# Reading a minibinder's interface with a DUF4314 protein

A tryptophan on an N-terminal helix marks this site on a bacterial DUF4314 domain-containing protein. The site also takes in strands and loops, mixing hydrophobic side chains with charged ones.

Target: MPVNEWERLGRQAKVIKQRYPKGTQVCLGHMEGENDMPSGLKGTVSFVDDIGQIFVSWENGRSLPLNTEVDSFQVVSRPKKERDGFSR

Starting binder: MLTKKEVIENLIELVERVQRGMSVDEAKERAKQLFANAEDKKAVLKVFDSFRSFLRMFKFLKGSGLDAPAQAAGEEIKAFLREELAKQ

A model of the two together, with the target as the first chain:
Amino acid sequence: MPVNEWERLGRQAKVIKQRYPKGTQVCLGHMEGENDMPSGLKGTVSFVDDIGQIFVSWENGRSLPLNTEVDSFQVVSRPKKERDGFSR
Amino acid sequence: MLTKKEVIENLIELVERVQRGMSVDEAKERAKQLFANAEDKKAVLKVFDSFRSFLRMFKFLKGSGLDAPAQAAGEEIKAFLREELAKQ
């Protein structure tokens, strides 16, 4: 029963969803094994999936998602954090 | 030269081969050849990027001893590729 593996992925994905919500702007550092994805490339987070992949709309039209375990990137700007954190 | 439909069909086969033991490195090389032979490289960039993302995630999950999640990632990318194929 591989419950521990799935639980770890789920906990990780949940953290990633909180850290990089839709609208987060990122700047690519290095994408593991993808030499034609240039450092400095800008993109906007569309969503984070249930296994922790960060889907990004890159400015050059590419659609490779980020994997926080092996890729590097920096946050350039964030959507405004919940102004009404008391909402729901 | 390969149509978008043919590229997607070959990528689905490559996912299956990776799930059955083809190395990620070999699959990456075969995908590079598919891309080089595509009639319209712009039209296939999305599916190629999705496949490259799958290879990176599969390698990561297998290297972490997470075989079942790695197989599940293979099922997810095939579902995506089949959806893209249906648009052709």

The 88-residue minibinder meets the target mainly through its helix 3. Every structure and outcome here is computed rather than measured. Each variant is compared with the baseline, the best design so far.

## 1. R52H

Q: After R52H, does binding to the target go down?

A: Yes, predicted binding goes down. On helix 3, binder R52 forms a salt bridge with target E34, although it lies near the like charge of target R62. The histidine variant cannot be placed reliably, so contacts cannot explain the loss. R52 stays.

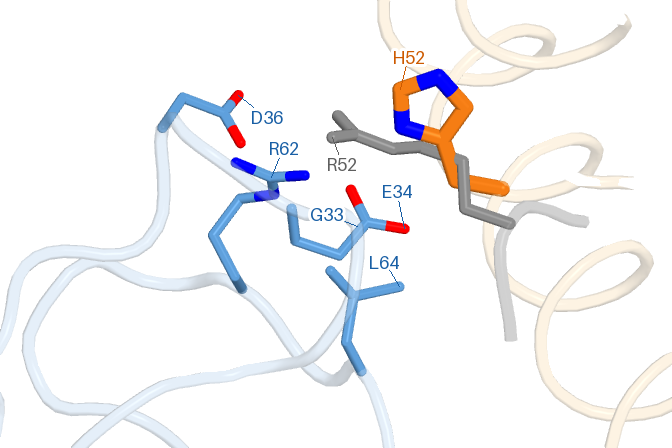
R52H, with the old side chain gray, the new one orange, and target residues including E34, R62 and L64 blue. The close-ups each come from a single predicted structure, whose polar contacts are dashed; the description keeps to bonds found in a majority of the models.

## 2. S64H

Q: What is your call on S64H: keep, cut, or indifferent?

A: Keep; predicted binding improves greatly. Binder S64, on helix 3, has no steady partner. Histidine hydrogen-bonds to target E5 and E69 and rests against E5 and L9, while binder F60 gains contact with target N67. The polar ring probably spans a gap that serine cannot. S64H joins the baseline.

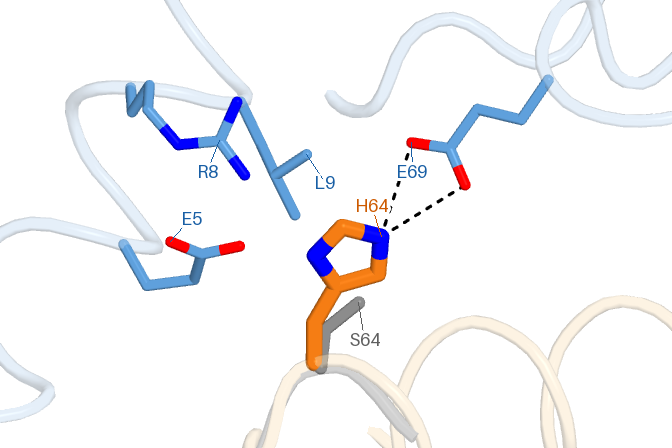
S64H near target E5, R8, L9 and E69, with the old binder laid onto the new pose.

## 3. F60Q

Q: Suppose we drop F60Q. Would we miss a better binder?

A: No, drop it; modelled binding declines sharply. Binder F60, on helix 3, lies against target L9, I51, N67 and E69. Glutamine only grazes the polar pair, which suggests that covering the hydrophobic pair matters.

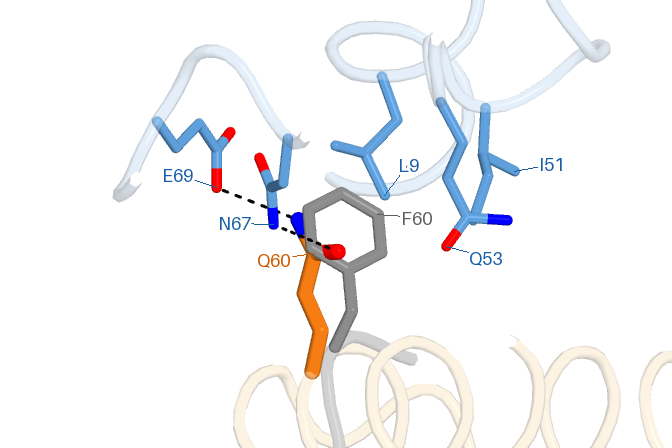
F60Q with target L9, I51, Q53, N67 and E69.

## 4. L66Y

Q: Is binding preserved, improved, or reduced following L66Y?

A: Reduced, in the prediction. Binder L66 sits in a loop against target W6. Tyrosine meets target E5 and L9 instead, and the pose shifts. Binder M57 gains target I51 and Q53, binder L61 trades I51 for L9, and binder F60 loses both L9 and I51. The larger ring may unseat its neighbours, and L66 stays.

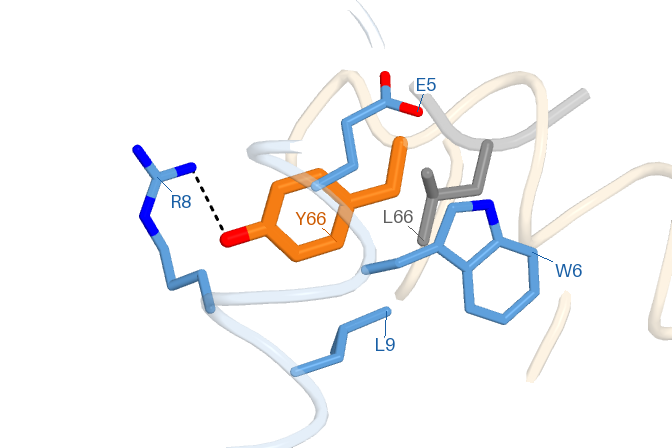
L66Y with target E5, W6, R8 and L9.

## 5. K28Y

Q: Does K28Y lower binding?

A: Yes, predicted binding falls steeply. From helix 2, binder K28 hydrogen-bonds to the backbone of target G33; tyrosine bonds to target E34 instead. Binder R52 gains a salt bridge to target D36, but binder D49 loses its bond to target S63, and binder R56 its packing against E34. These losses plausibly outweigh the gains, and K28 remains.

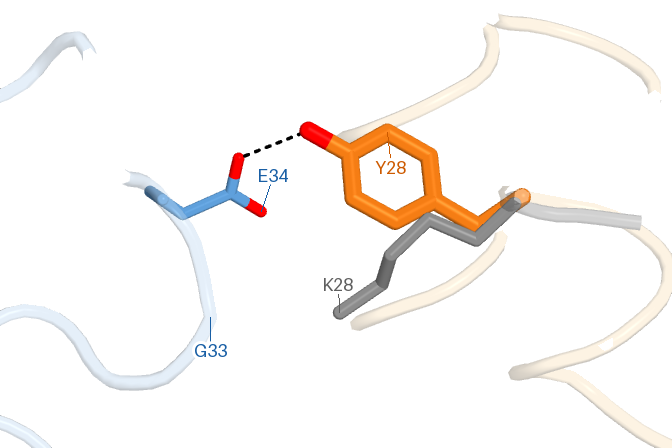
K28Y with target G33 and E34.

## 6. S53W

Q: Keep, cut, or indifferent on S53W?

A: Cut; computed binding is far worse. Binder S53, on helix 3, sits against target P65. Tryptophan adds target F55, and binder M57 gains target I51 and Q53. However, binder L45 loses target R62 and binder D49 loses target L64, so the bulk may lever that stretch of helix away.

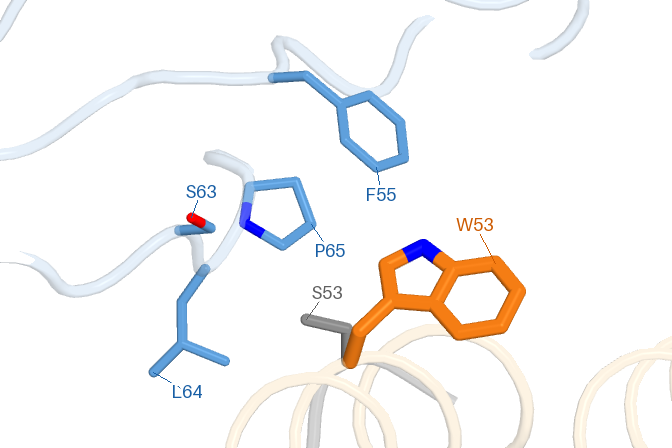
S53W with target F55, S63, L64 and P65.

## 7. R52I

Q: If we leave out R52I, do we miss a better binder?

A: Yes, keep it; it is predicted to bind far better. Binder position 52 gives up its salt bridge with target E34 and nestles against target L64, while binder K28 takes up a bridge to E34. The design seems to gain hydrophobic packing, which polar histidine is less suited to supply, without leaving the acid unpaired. R52I enters the baseline.

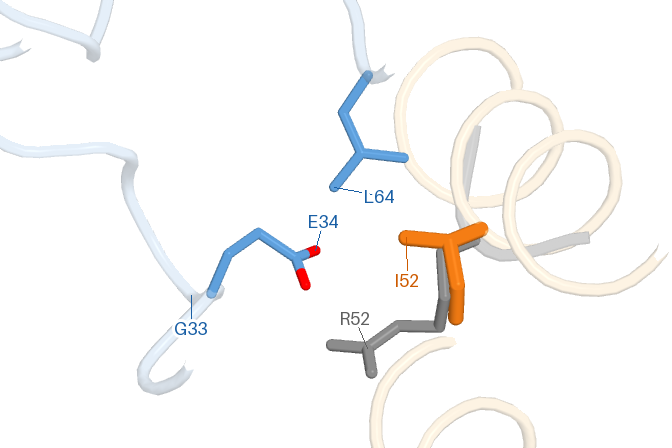
R52I with target G33, E34 and L64.

## 8. H64R

Q: Does H64R preserve, improve, or reduce binding?

A: Predicted binding is preserved. Arginine replaces histidine's hydrogen bonds to target E5 and E69 with salt bridges, but loses target L9 and approaches the target's positive R8. Binder F60 and L61 leave target I51, while binder M57 gains target Q53. The changes appear to cancel, and H64 stays.

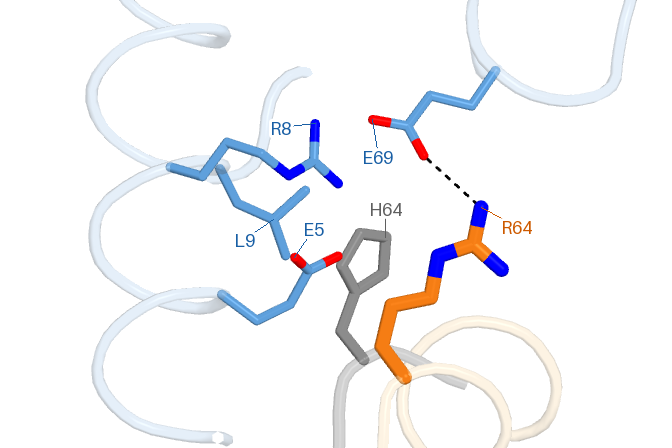
H64R with target E5, R8, L9 and E69.

## 9. M57I

Q: After M57I, does binding go down?

A: No, predicted binding goes up instead. Binder M57, on helix 3, presses on target I51, whereas isoleucine only brushes target D49, I51, Q53 and F55. These light contacts do not explain the gain. M57I is carried forward.

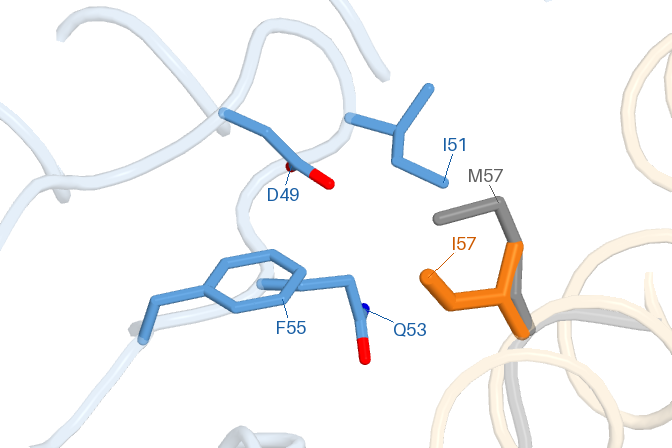
M57I with target D49, I51, Q53 and F55.

## 10. H64R

Q: With binder I57 in place, what is your call on H64R: keep, cut, or indifferent?

A: Cut; modelled binding worsens. Histidine now hydrogen-bonds to target R8 as well as E5 and E69. Arginine pairs with both acids but lacks the R8 bond. Binder I57 gains packing against target Q53, but binder R56 loses its backbone bond to target P65, and binder F60 leaves target I51. The same mutation may cost more because histidine does more in this baseline.

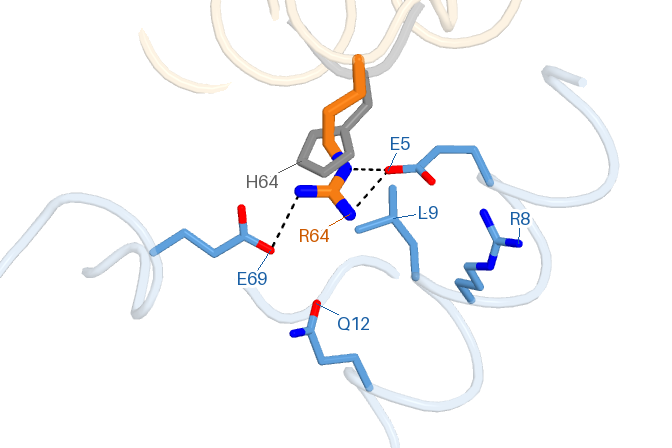
H64R with target E5, R8, L9, Q12 and E69.

## 11. F48Y

Q: Would skipping F48Y mean missing a better binder?

A: No, it is expected to bind about the same. Either ring at this helix 3 position only skims target R62, so the added hydroxyl apparently finds little to do. F48 stays.

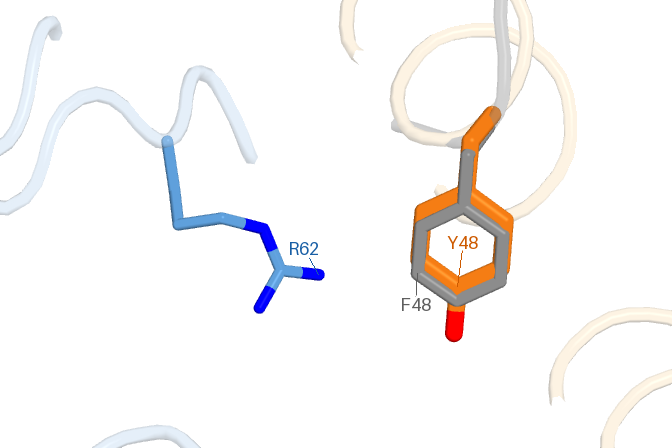
F48Y with target R62.

## 12. K28R

Q: Following K28R, is binding preserved, improved, or reduced?

A: Preserved, as modelled. Arginine keeps lysine's backbone bond to target G33 and salt bridge with target E34. It also lies against both, and binder K32 gains a hydrogen bond to target N35. Either long, positive side chain seems sufficient, and the baseline keeps K28.

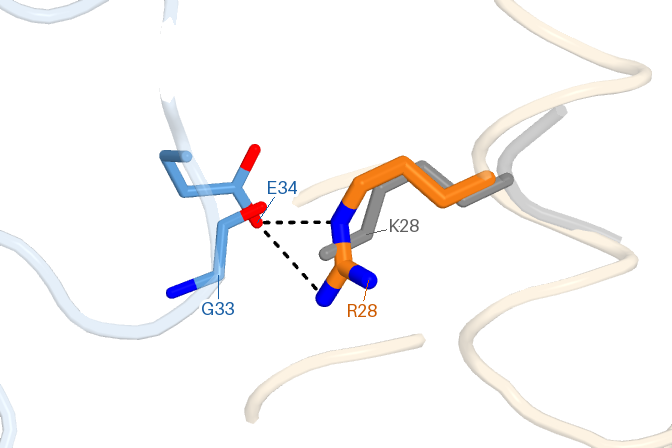
K28R with target G33 and E34.

## 13. D49Q

Q: Does binding drop with D49Q?

A: Yes, predicted binding drops sharply. Binder D49, on helix 3, forms a salt bridge with target R62, hydrogen-bonds to the backbone of target S63, and fits against target R62 and L64. The glutamine variant has no dependable pose, so a need for the negative charge is only an inference. D49 stays.

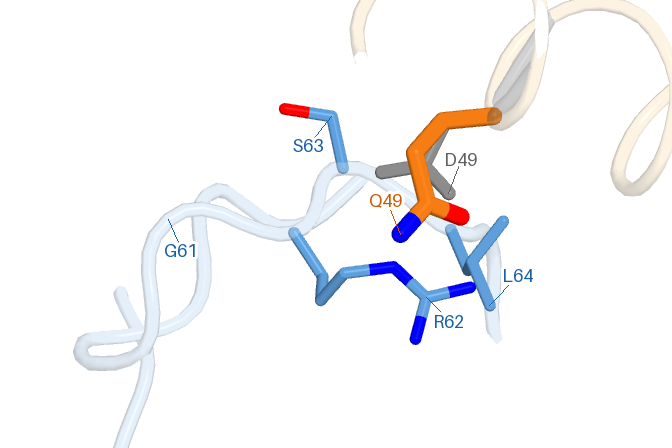
D49Q near target G61, R62, S63 and L64, with the variant laid onto the earlier design's pose.

## 14. L61V

Q: How do you call L61V: keep, cut, or indifferent?

A: Indifferent; computed binding is flat. Binder L61, on helix 3, leans on target I51, which the shorter valine scarcely reaches. This contact seems to contribute little by itself. The baseline retains L61.

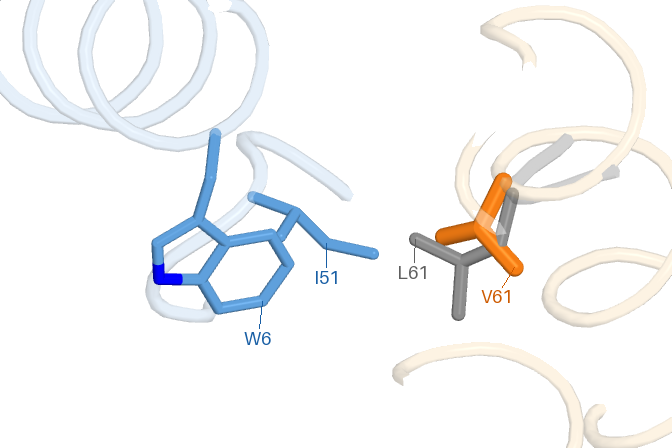
L61V with target W6 and I51.

## 15. R56Y

Q: Suppose we drop R56Y. Do we lose a better binder?

A: No, drop it; predicted binding declines. From helix 3, binder R56 forms salt bridges with target E34 and D71, bonds to the backbones of target E32 and P65, and lies along target M31 and E34. Tyrosine keeps only E34, through packing and a hydrogen bond. A neutral ring probably cannot replace a charged group that donates hydrogen bonds in several directions.

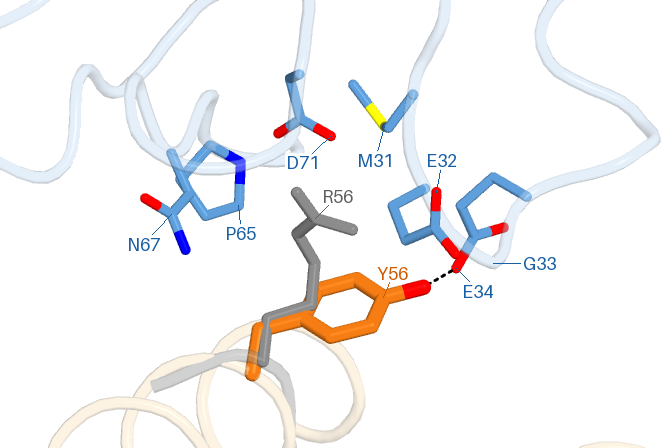
R56Y with target residues including M31, E32, E34, P65 and D71.

## 16. S53T

Q: Is binding preserved, improved, or reduced by S53T?

A: Preserved, by prediction. Threonine keeps target P65 and adds target F55, while binder R56 loses its backbone bond to P65. There appears to be room for a methyl group, though not for tryptophan's rings. S53 stays.

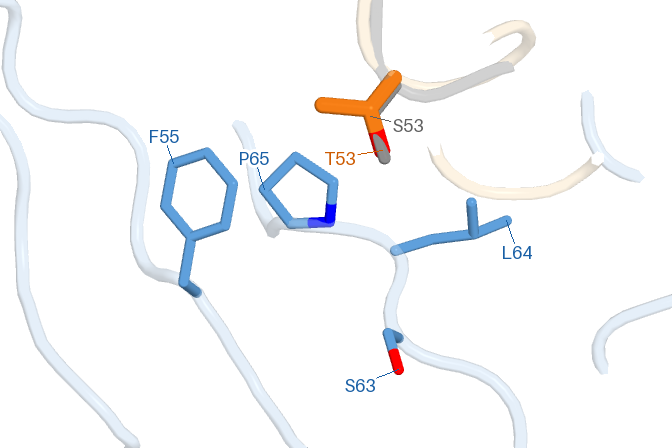
S53T with target F55, S63, L64 and P65.

## 17. D49V

Q: After D49V, does binding go down?

A: Yes, modelled binding is far weaker. Valine's side chain can supply neither aspartate's salt bridge to target R62 nor its hydrogen bond to target S63. Its pose is too uncertain to read, but together with glutamine it suggests that this position needs an acid. D49 remains.

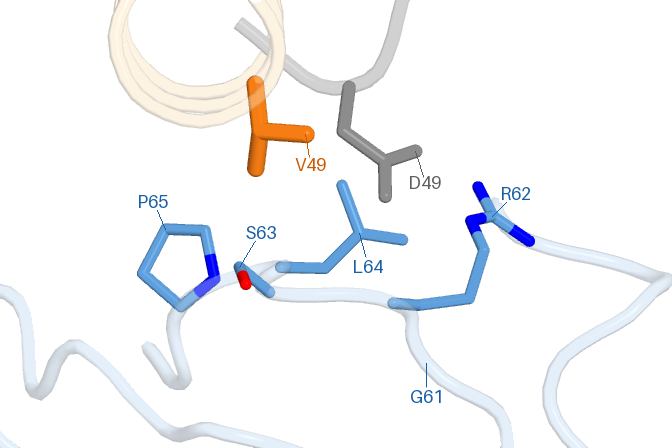
D49V near target R62, S63, L64 and P65, with the variant laid onto the earlier design's pose.

## What the target wants

The best design carries R52I, M57I and S64H. It is predicted to bind far better than the start, with a confidently modelled interface.

Final binder: MLTKKEVIENLIELVERVQRGMSVDEAKERAKQLFANAEDKKAVLKVFDSFISFLRIFKFLKGHGLDAPAQAAGEEIKAFLREELAKQ

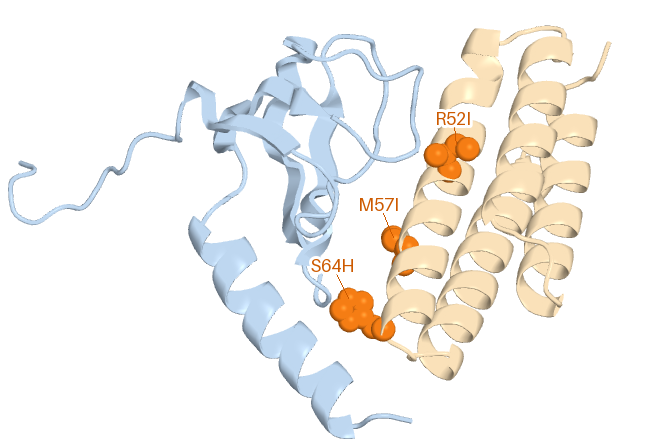
The final complex, with the target pale blue, the binder pale orange, and side chains that differ from the start as orange spheres.

The predictions favor an interface carried by binder helix 3. Its polar anchors are aspartate at 49 for target R62 and S63, arginine at 56 for target E34 and D71, and histidine at 64 for target E5, R8 and E69. Between them, they favor isoleucine at 52 against target L64, phenylalanine at 60 over target L9 and I51, and, for unclear reasons, isoleucine at 57. Beyond that helix, lysine or arginine at 28 suits target G33 and E34, and leucine at 66 suits target W6. Binder positions 48 and 61 tolerate the conservative mutations tried.

The predictions disfavor neutral replacements at binder position 49, histidine at 52, glutamine at 60, and tyrosine at 28, 56 or 66, while arginine at 64 is at best level. They favor keeping position 53 small, since a bulky side chain there adds contact locally but loses it elsewhere.